Sequence changes in a minibinder against a HEAT repeat domain-containing protein from Sunxiuqinia

The surface covered by the binder was built from several helices of the target and the loops between them. HEAT repeats are pairs of helices that stack side by side, and here their exposed faces offered greasy and aromatic side chains set among many acidic ones. The target was a HEAT repeat domain-containing protein from Sunxiuqinia, and the binder was a minibinder of 71 residues. All structures and binding outcomes described here were computed, not measured.

Target sequence: MTTENSKKISIRTVERLNSADTSLAVQAITDLKETGNVNYIPVLVELLHTSSDQEVKSQVRVLLAEIKQTDAIPLLIQAIENKKYAGELQPLVSACWENGLDYSMHLSLFIDLVIEQELLVAFEAYTVITNMSGKISKEIVEKESRKLKEAMLKSDDQKKELMHDLLHFLPEFERGIEPQAY

Starting design: FPADRKDRIARIEKQFEELAEFLARLFPKIFKKAKSGDDGELDEDELRQAFRIVFKIVEYIFEYFIYRRKR

This is the structural model for those sequences.
């Protein structure tokens, strides 16, 4: 038995999202801002992957960038981890820092993206990391720092520069491990 | 939810500033390397990457302008 949300997606809405008529698809995306739920994220990611309509893709990017429900985090992470969507990494990772959700539990994934991806995607992942606000243990910070140091030995100069900046940043998580007082 | 939109815009502006500062450090190193007569294969790849980064900044500016003006 799963403990996921019992909310369902509307087949009619999915059909509208996949419409060849730009206006119909864009209106469906707009409607999801008001009435949608996180279970539409896989449909939106698939649409980002399959659509050749740049306005539709732009509107999907904006919707993902505006999601505030924390339940979206595992679904966005799953999309980023899915090799099917490797071509969509830039907009997917960008949405993560744009929407302001806290991806601290997934530091290792974004460190891996900084190491593995071309500079533009790596910079997006760097931006996610520098906007993390959650608790990250000293053990995790030390592990990811060692991973970066090892990767820097093999990387080109541009990626080295970014990784160096990230390595300098990571100790900030140790100062922020304490609960923030407000 | 206006506070969240304002925060997103601030994150985008900060990201542009950080990217611009990063590129400002990166470009002199790329041009210095190309002038030194290093391996032509290496210089070509670095120049290609620099151009892709510039085009990405242009794309961010267009997206930022459109996004900010959607109201």
């Amino acid at each position: 038995m799963t403990t996921e949300n019992s909310k369902k997606i509307s087949i009619r809405t999915v059909e509208r999202l996949n419409s060849a008529d730009t206006s119909l698809a864009v209106q469906a995306i707009t409607d999801l801002k008001e009435t949608g739920n996180v279970n539409y994220i896989p449909v939106l990611v698939e649409l980002l992957h399959t659509s050749s309509d740049q306005e539709v893709k732009s509107q999907v990017r904006v919707l993902l960038a505006e999601i505030k429900q924390t339940d979206a985090i595992p679904l966005l992470i799953q999309a980023i981890e899915n090799k099917k969507y490797a071509g969509e990494l830039q907009p997917l990772v960008s949405a993560c820092w744009e929407n302001g959700l806290d991806y601290s539990m997934h530091l290792s994934l974004f460190i891996d993206l900084v190491i593995e991806q071309e500079l533009l995607v790596a910079f997006e992942a760097y931006t996610v990391i520098t906007n993390m606000s959650g608790k990250i243990s000293k053990e995790i910070v030390e592990k990811e720092s060692r991973k970066l140091k090892e990767a820097m030995l093999k990387s080109d100069d541009q990626k080295k520069e970014l990784m160096h900046d990230l390595l300098h940043f990571l100790p900030e998580f140790e100062r922020g491990i304490e609960p923030q007082a407000y | 939810f206006p506070a969240d939109r304002k925060d997103r815009i601030a994150r985008i502006e900060k990201q542009f500033e950080e990217l611009a500062e990063f590129l400002a450090r990166l470009f002199p190193k790329i041009f210095k390397k190309a002038k030194s007569g290093d391996d032509g294969e290496l210089d070509e790849d670095e120049l290609r990457q620099a151009f892709r980064i510039v085009f990405k900044i242009v794309e961010y500016i267009f997206e930022y302008f459109i996004y900010r003006r959607k109201r």

In the starting model, helix 1 of the binder supplied most of the contacts. Binder R8 paired with target E66 and E98, and R11 hydrogen-bonded through its side chain to the backbone of W97 and E98. Further along, L19 and F22 lay against target F123, while R25, K29 and K33 faced the acidic residues E161, D165 and D157. Helix 2 added I53 against L119 and Y67 against V62. This design was the first reference.

1. Step 1 combined the mutations F1→L, in the N-terminal loop, and I30→V, in helix 1. The calculation strongly disfavored the pair, and the reference was unchanged. F1 had made no steady target contact, whereas I30 had rested on target Q158. The variant had no reliable predicted placement, so its new contacts could not be read. Valine is smaller than isoleucine and may have covered Q158 less well, but the two mutations were not separated.

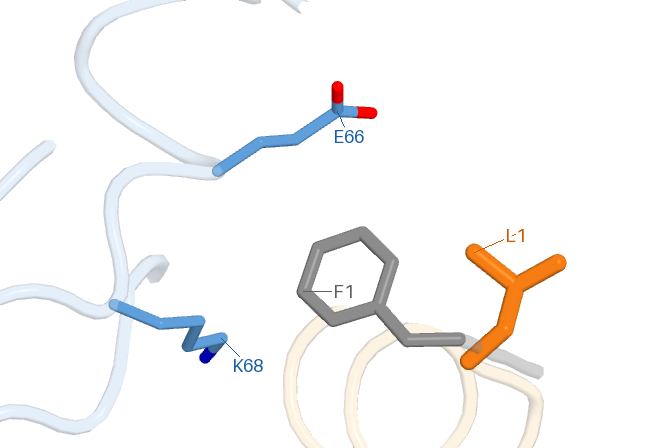
Close-up of F1→L near target E66 and K68, with the old side chain gray, the new one orange and target residues blue; the variant is laid onto the earlier design's pose. In every panel, a dashed line is a polar contact in that particular model; the text goes by what most predictions agree on, which may be fewer bonds.

2. Step 2 tested R11→W and L26→T, both in helix 1. The variant ranked much lower, and neither mutation was kept. R11 had lain against target W97 and G100 and hydrogen-bonded to the backbone of W97 and E98; L26 had covered Q158. No dependable pose was predicted for the variant. Threonine is smaller and more polar than leucine, which possibly weakened the greasy contact, though the share of each mutation is unknown.

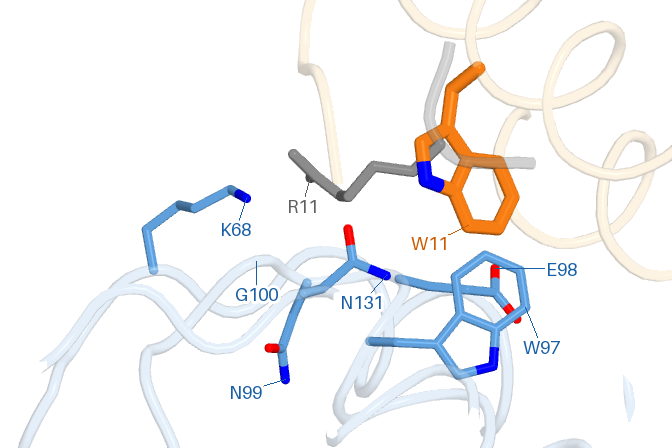
Close-up of R11→W, laid onto the earlier design's pose, with target K68, W97, E98, N99, G100 and N131.

3. Step 3 introduced Y64→K and Y67→E near the end of helix 2. The predicted effect was positive, and both mutations entered the reference. Y64 had lacked a steady target contact; K64 hydrogen-bonded to S94 and formed a salt bridge with E98. Y67 had touched V62 and hydrogen-bonded to E66, while E67 turned to S58 and R61 of the target. Binder R52 and E63 lost their salt bridges, to E118 and R61. The opposite charges newly brought together probably helped, without showing which mutation mattered more.

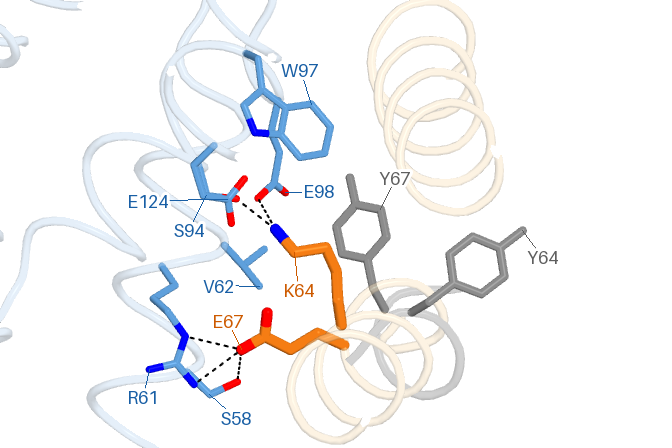
Close-up of Y67→E and Y64→K, with target S58, R61, V62, S94, W97, E98 and E124.

4. Step 4 changed three charged residues: R25→Y and K33→H in helix 1, and E67→H in helix 2. Computed binding went down sharply, so the reference stayed as it was. There, R25 paired with target E161 and D165, K33 with D157, and E67 with R61. The variant's position on the target was not predicted with confidence. Tyrosine is uncharged and histidine only weakly basic, so lost charge pairing is a likely cause, shared among the three in unknown proportion.

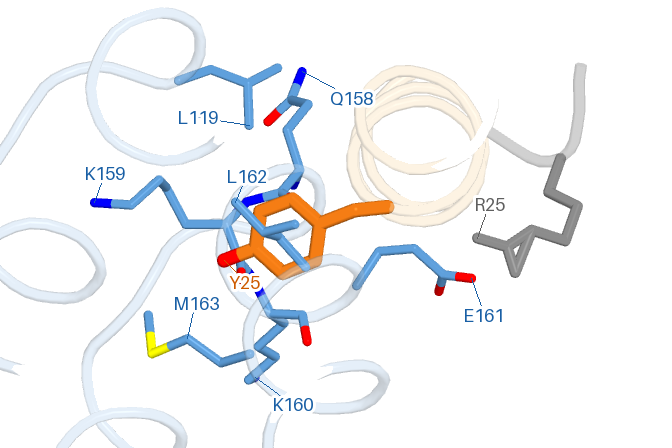
Close-up of R25→Y, laid onto the earlier design's pose, with target L119, Q158, K159, K160, E161, L162 and M163.

5. Step 5 joined R11→K and F22→Y, both in helix 1. This pair was heavily disfavored by the calculation and was dropped. R11 had held the backbone of target W97 and E98, and F22 had sat among L119, F123, E161 and L162. Again the model offered no trustworthy pose. Tyrosine adds a polar hydroxyl to the phenylalanine ring, which may suit this largely greasy pocket poorly. Lysine kept the positive charge of R11, so charge loss cannot be blamed at that position.

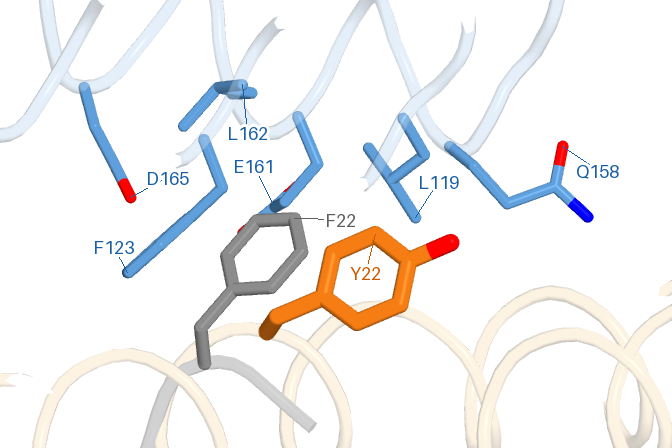
Close-up of F22→Y, laid onto the earlier design's pose, with target L119, F123, Q158, E161, L162 and D165.

6. Step 6 placed K56→E and E67→Y together in helix 2. The variant ranked lower, and the reference was retained. K56 had formed a salt bridge with target E118, and E67 had bonded with S58 and R61; neither replacement kept a steady target contact. Binder I57 also came away from L119. Glutamate has the same charge as E118, so repulsion is a plausible reason, although the return to tyrosine at position 67 may have contributed.

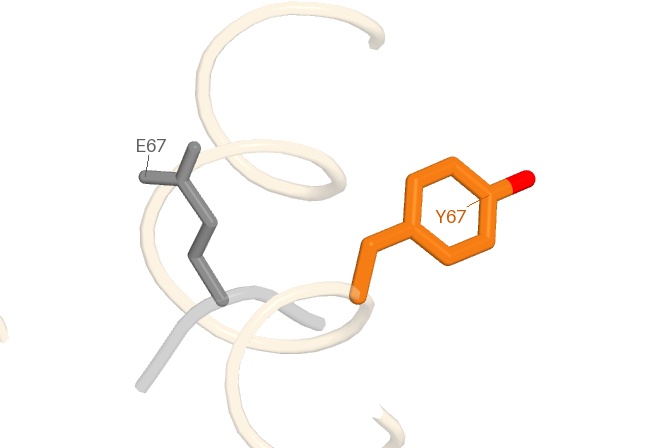
Close-up of E67→Y, with the old binder laid onto the new pose and no target residue close enough to be drawn.

7. Step 7 paired I53→M with K64→L, both in helix 2. The predicted effect was negative, and neither mutation was carried forward. M53 still covered target L119 and also reached Q158. At position 64, however, the hydrogen bond to S94 and the salt bridge with E98 were replaced by a slight touch on E98. Leucine has no charge to offer a glutamate, which probably cost more than the extra methionine contact returned. New contacts from F1 to L32 and from P2 to Q69 did not rescue the ranking.

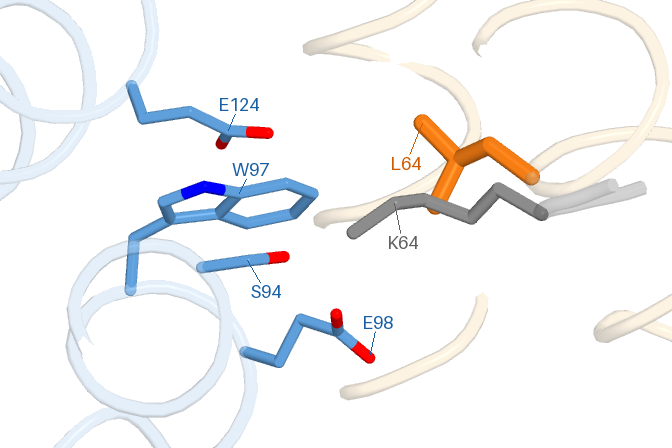
Close-up of K64→L, with target S94, W97, E98 and E124.

8. Step 8 brought in D4→Y, in the N-terminal loop, and I12→N, in helix 1. Computed binding went down, and the reference did not change. Y4 still lay on target K68 but lost the salt bridge that D4 had made there. N12 remained against W97 and gained a hydrogen bond to E98. Binder R5 lost its salt bridge with E66. An uncharged tyrosine cannot pair with a lysine as aspartate does, a likely part of the loss; the effect of I12→N was not isolated.

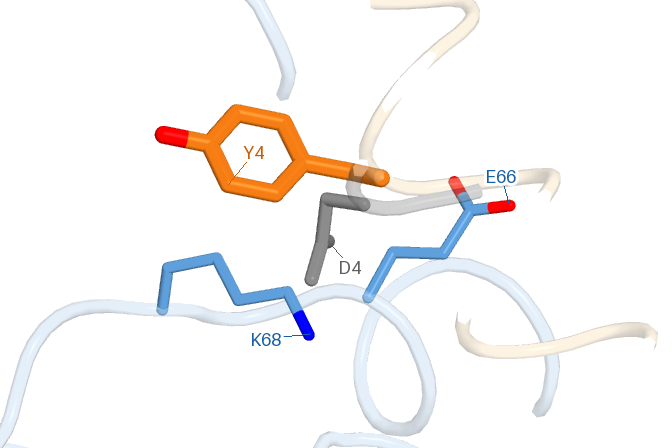
Close-up of D4→Y, with target E66 and K68.

9. Step 9 combined E21→R in helix 1 with Q49→K and I53→A in helix 2. The calculation favored the set, and all three mutations joined the reference. Positions 21 and 49 had no steady target contact before or after. A53 only grazed target L119, where I53 had lain firmly, and F22 also moved off L119. The contacts therefore do not explain the gain, and no single mutation can be credited.

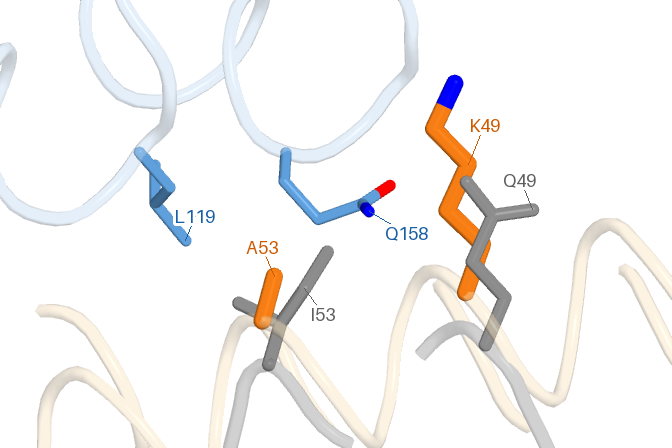
Close-up of I53→A and Q49→K, with target L119 and Q158.

10. Step 10 tested D4→E in the loop with R11→Q and L26→N in helix 1. The variant ranked far lower and was set aside. E4 met target K68 only loosely, Q11 lost the hydrogen bonds to the backbone of W97 and E98, and N26 gave up the contact with Q158. Binder R8 also lost its salt bridge with E98. New contacts from F1 to I41 and L44 did not compensate. Asparagine is smaller and more polar than leucine, which may be one of several causes.

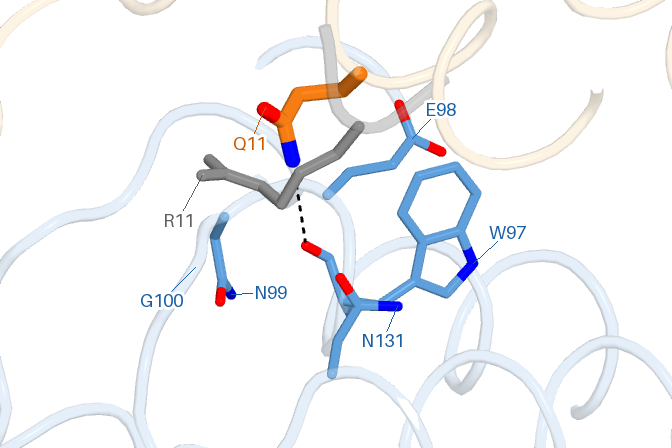
Close-up of R11→Q, with target W97, E98, N99, G100 and N131.

11. Step 11 made two conservative mutations, R25→K in helix 1 and I57→L in helix 2. The pair ranked higher, and both changes were adopted. K25 kept the salt bridge with target D165 but lost the one with E161. L57 stayed against L120 and F123 and added L119. The wider greasy contact from leucine is a reasonable explanation, although R25→K was never tested apart from it.

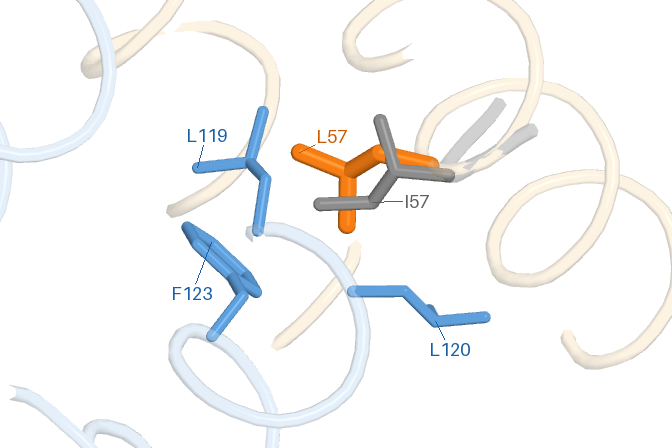
Close-up of I57→L, with target L119, L120 and F123.

12. Step 12 united E18→L and L19→V in helix 1 with Y60→M in helix 2. The predicted effect was negative, and the reference stood. L18 covered target F123, which E18 had hardly met, and V19 kept its place there. M60 held L120 but exchanged Q90 for E124. Nearby, binder K14 lost Y182, Q15 lost F123 and A53 lost L119. These losses may have outweighed the new greasy contact.

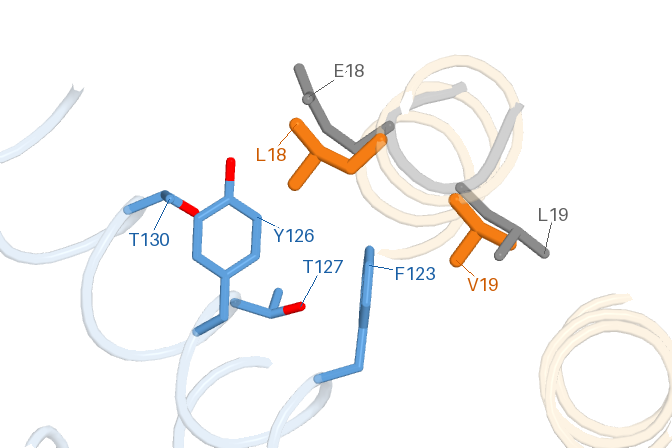
Close-up of E18→L and L19→V, with target F123, Y126, T127 and T130.

13. Step 13 kept the same pair, E18→L and L19→V, but added F65→I in helix 2. This time computed binding fell by a large margin, and nothing was carried forward. L18 and V19 again lay on target F123, while K14 and Q15 again lost contacts with Y182 and F123. L57 came away from L119. Position 65 touched no target residue before or after, so the contacts do not settle why the fall was so large.

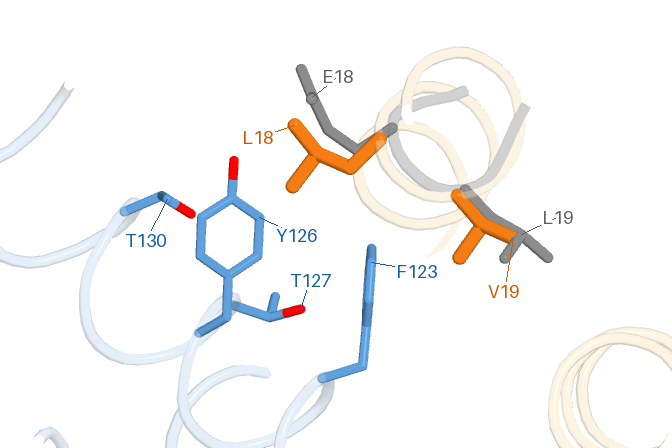
Close-up of E18→L and L19→V in the variant with F65→I, with target F123, Y126, T127 and T130.

14. Step 14 changed R8→N and Q15→T, both in helix 1. The calculation strongly disfavored the variant, which was rejected. R8 had paired with target E66 and E98; N8 hydrogen-bonded instead to K68 and the backbone of A65. T15 still touched W97 and T127 but lost F123 and the hydrogen bonds to E124 and T127. Asparagine carries no charge to match the two glutamates, a probable contributor alongside the shortened side chain at position 15.

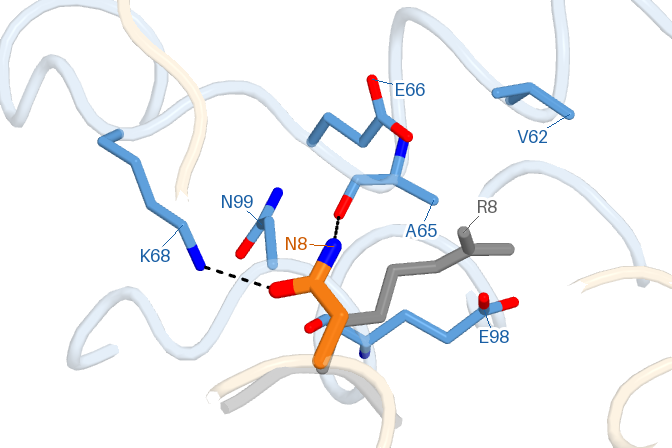
Close-up of R8→N, with target V62, A65, E66, K68, E98 and N99.

15. Step 15 set E18→L in helix 1 beside R71→N at the C-terminus. The variant ranked lower, and the reference was kept. L18 now reached target Y126, T127 and T130, while position 71 made only marginal contact in either form. Elsewhere, the salt bridges from K56 to E118 and from K64 to E98 disappeared, as did the contact between K14 and Y182. Those lost charge pairs may account for the result.

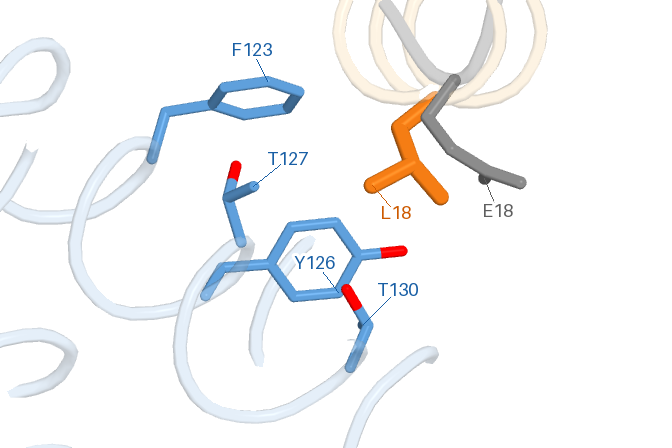
Close-up of E18→L, with target F123, Y126, T127 and T130.

The best design overall was therefore the reference left by step 11, which ranked far above the starting design. It carried E21→R, R25→K, Q49→K, I53→A, I57→L, Y64→K and Y67→E.

Final design: FPADRKDRIARIEKQFEELARFLAKLFPKIFKKAKSGDDGELDEDELRKAFRAVFKLVEYIFEKFIERRKR

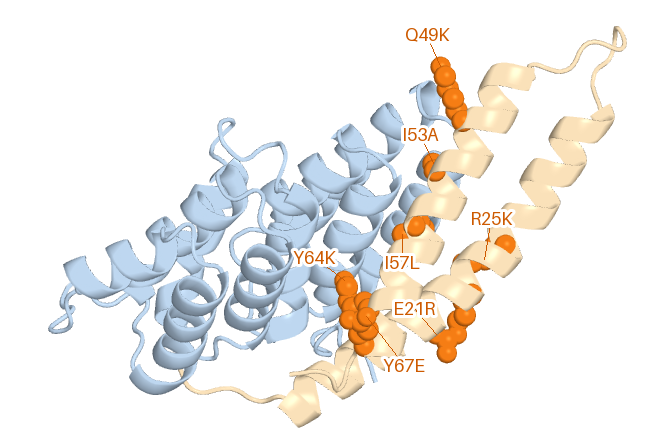
The whole final complex, with the target pale blue, the binder pale orange and the side chains that differ from the start shown as orange spheres.

What this target wants from a binder, as far as the predictions show, is a basic helical face with greasy side chains placed between the charges. They favor arginine at position 8, facing target E66 and E98, and at position 11, on W97 and the nearby backbone. Tryptophan, lysine and glutamine at position 11 all appeared in variants that ranked far lower, though always with other mutations. Lysine suited position 25, opposite D165, and position 64, near E98; tyrosine at 25 and leucine at 64 belonged to disfavored sets. Lysines at 33 and 56 also faced acidic residues, and the variants that replaced them ranked lower.

Among the greasy positions, the predictions favor keeping leucine at 26 and phenylalanine at 22, and leucine at 57 came with a gain. Position 53 accepted a small alanine, so filling the space over L119 there was not essential. Aspartate at 4 suited K68 better than tyrosine or glutamate did in the combinations tried. Glutamate at 67 arrived with a gain, but its contact with R61 was not constant.

The predictions advise against removing positive charge opposite the target's acidic residues, and against polar replacements at 22 and 26. They also give no support for leucine at 18: it gained contacts, yet each variant containing it ranked lower. Since every step combined mutations, these preferences remain provisional for any single position.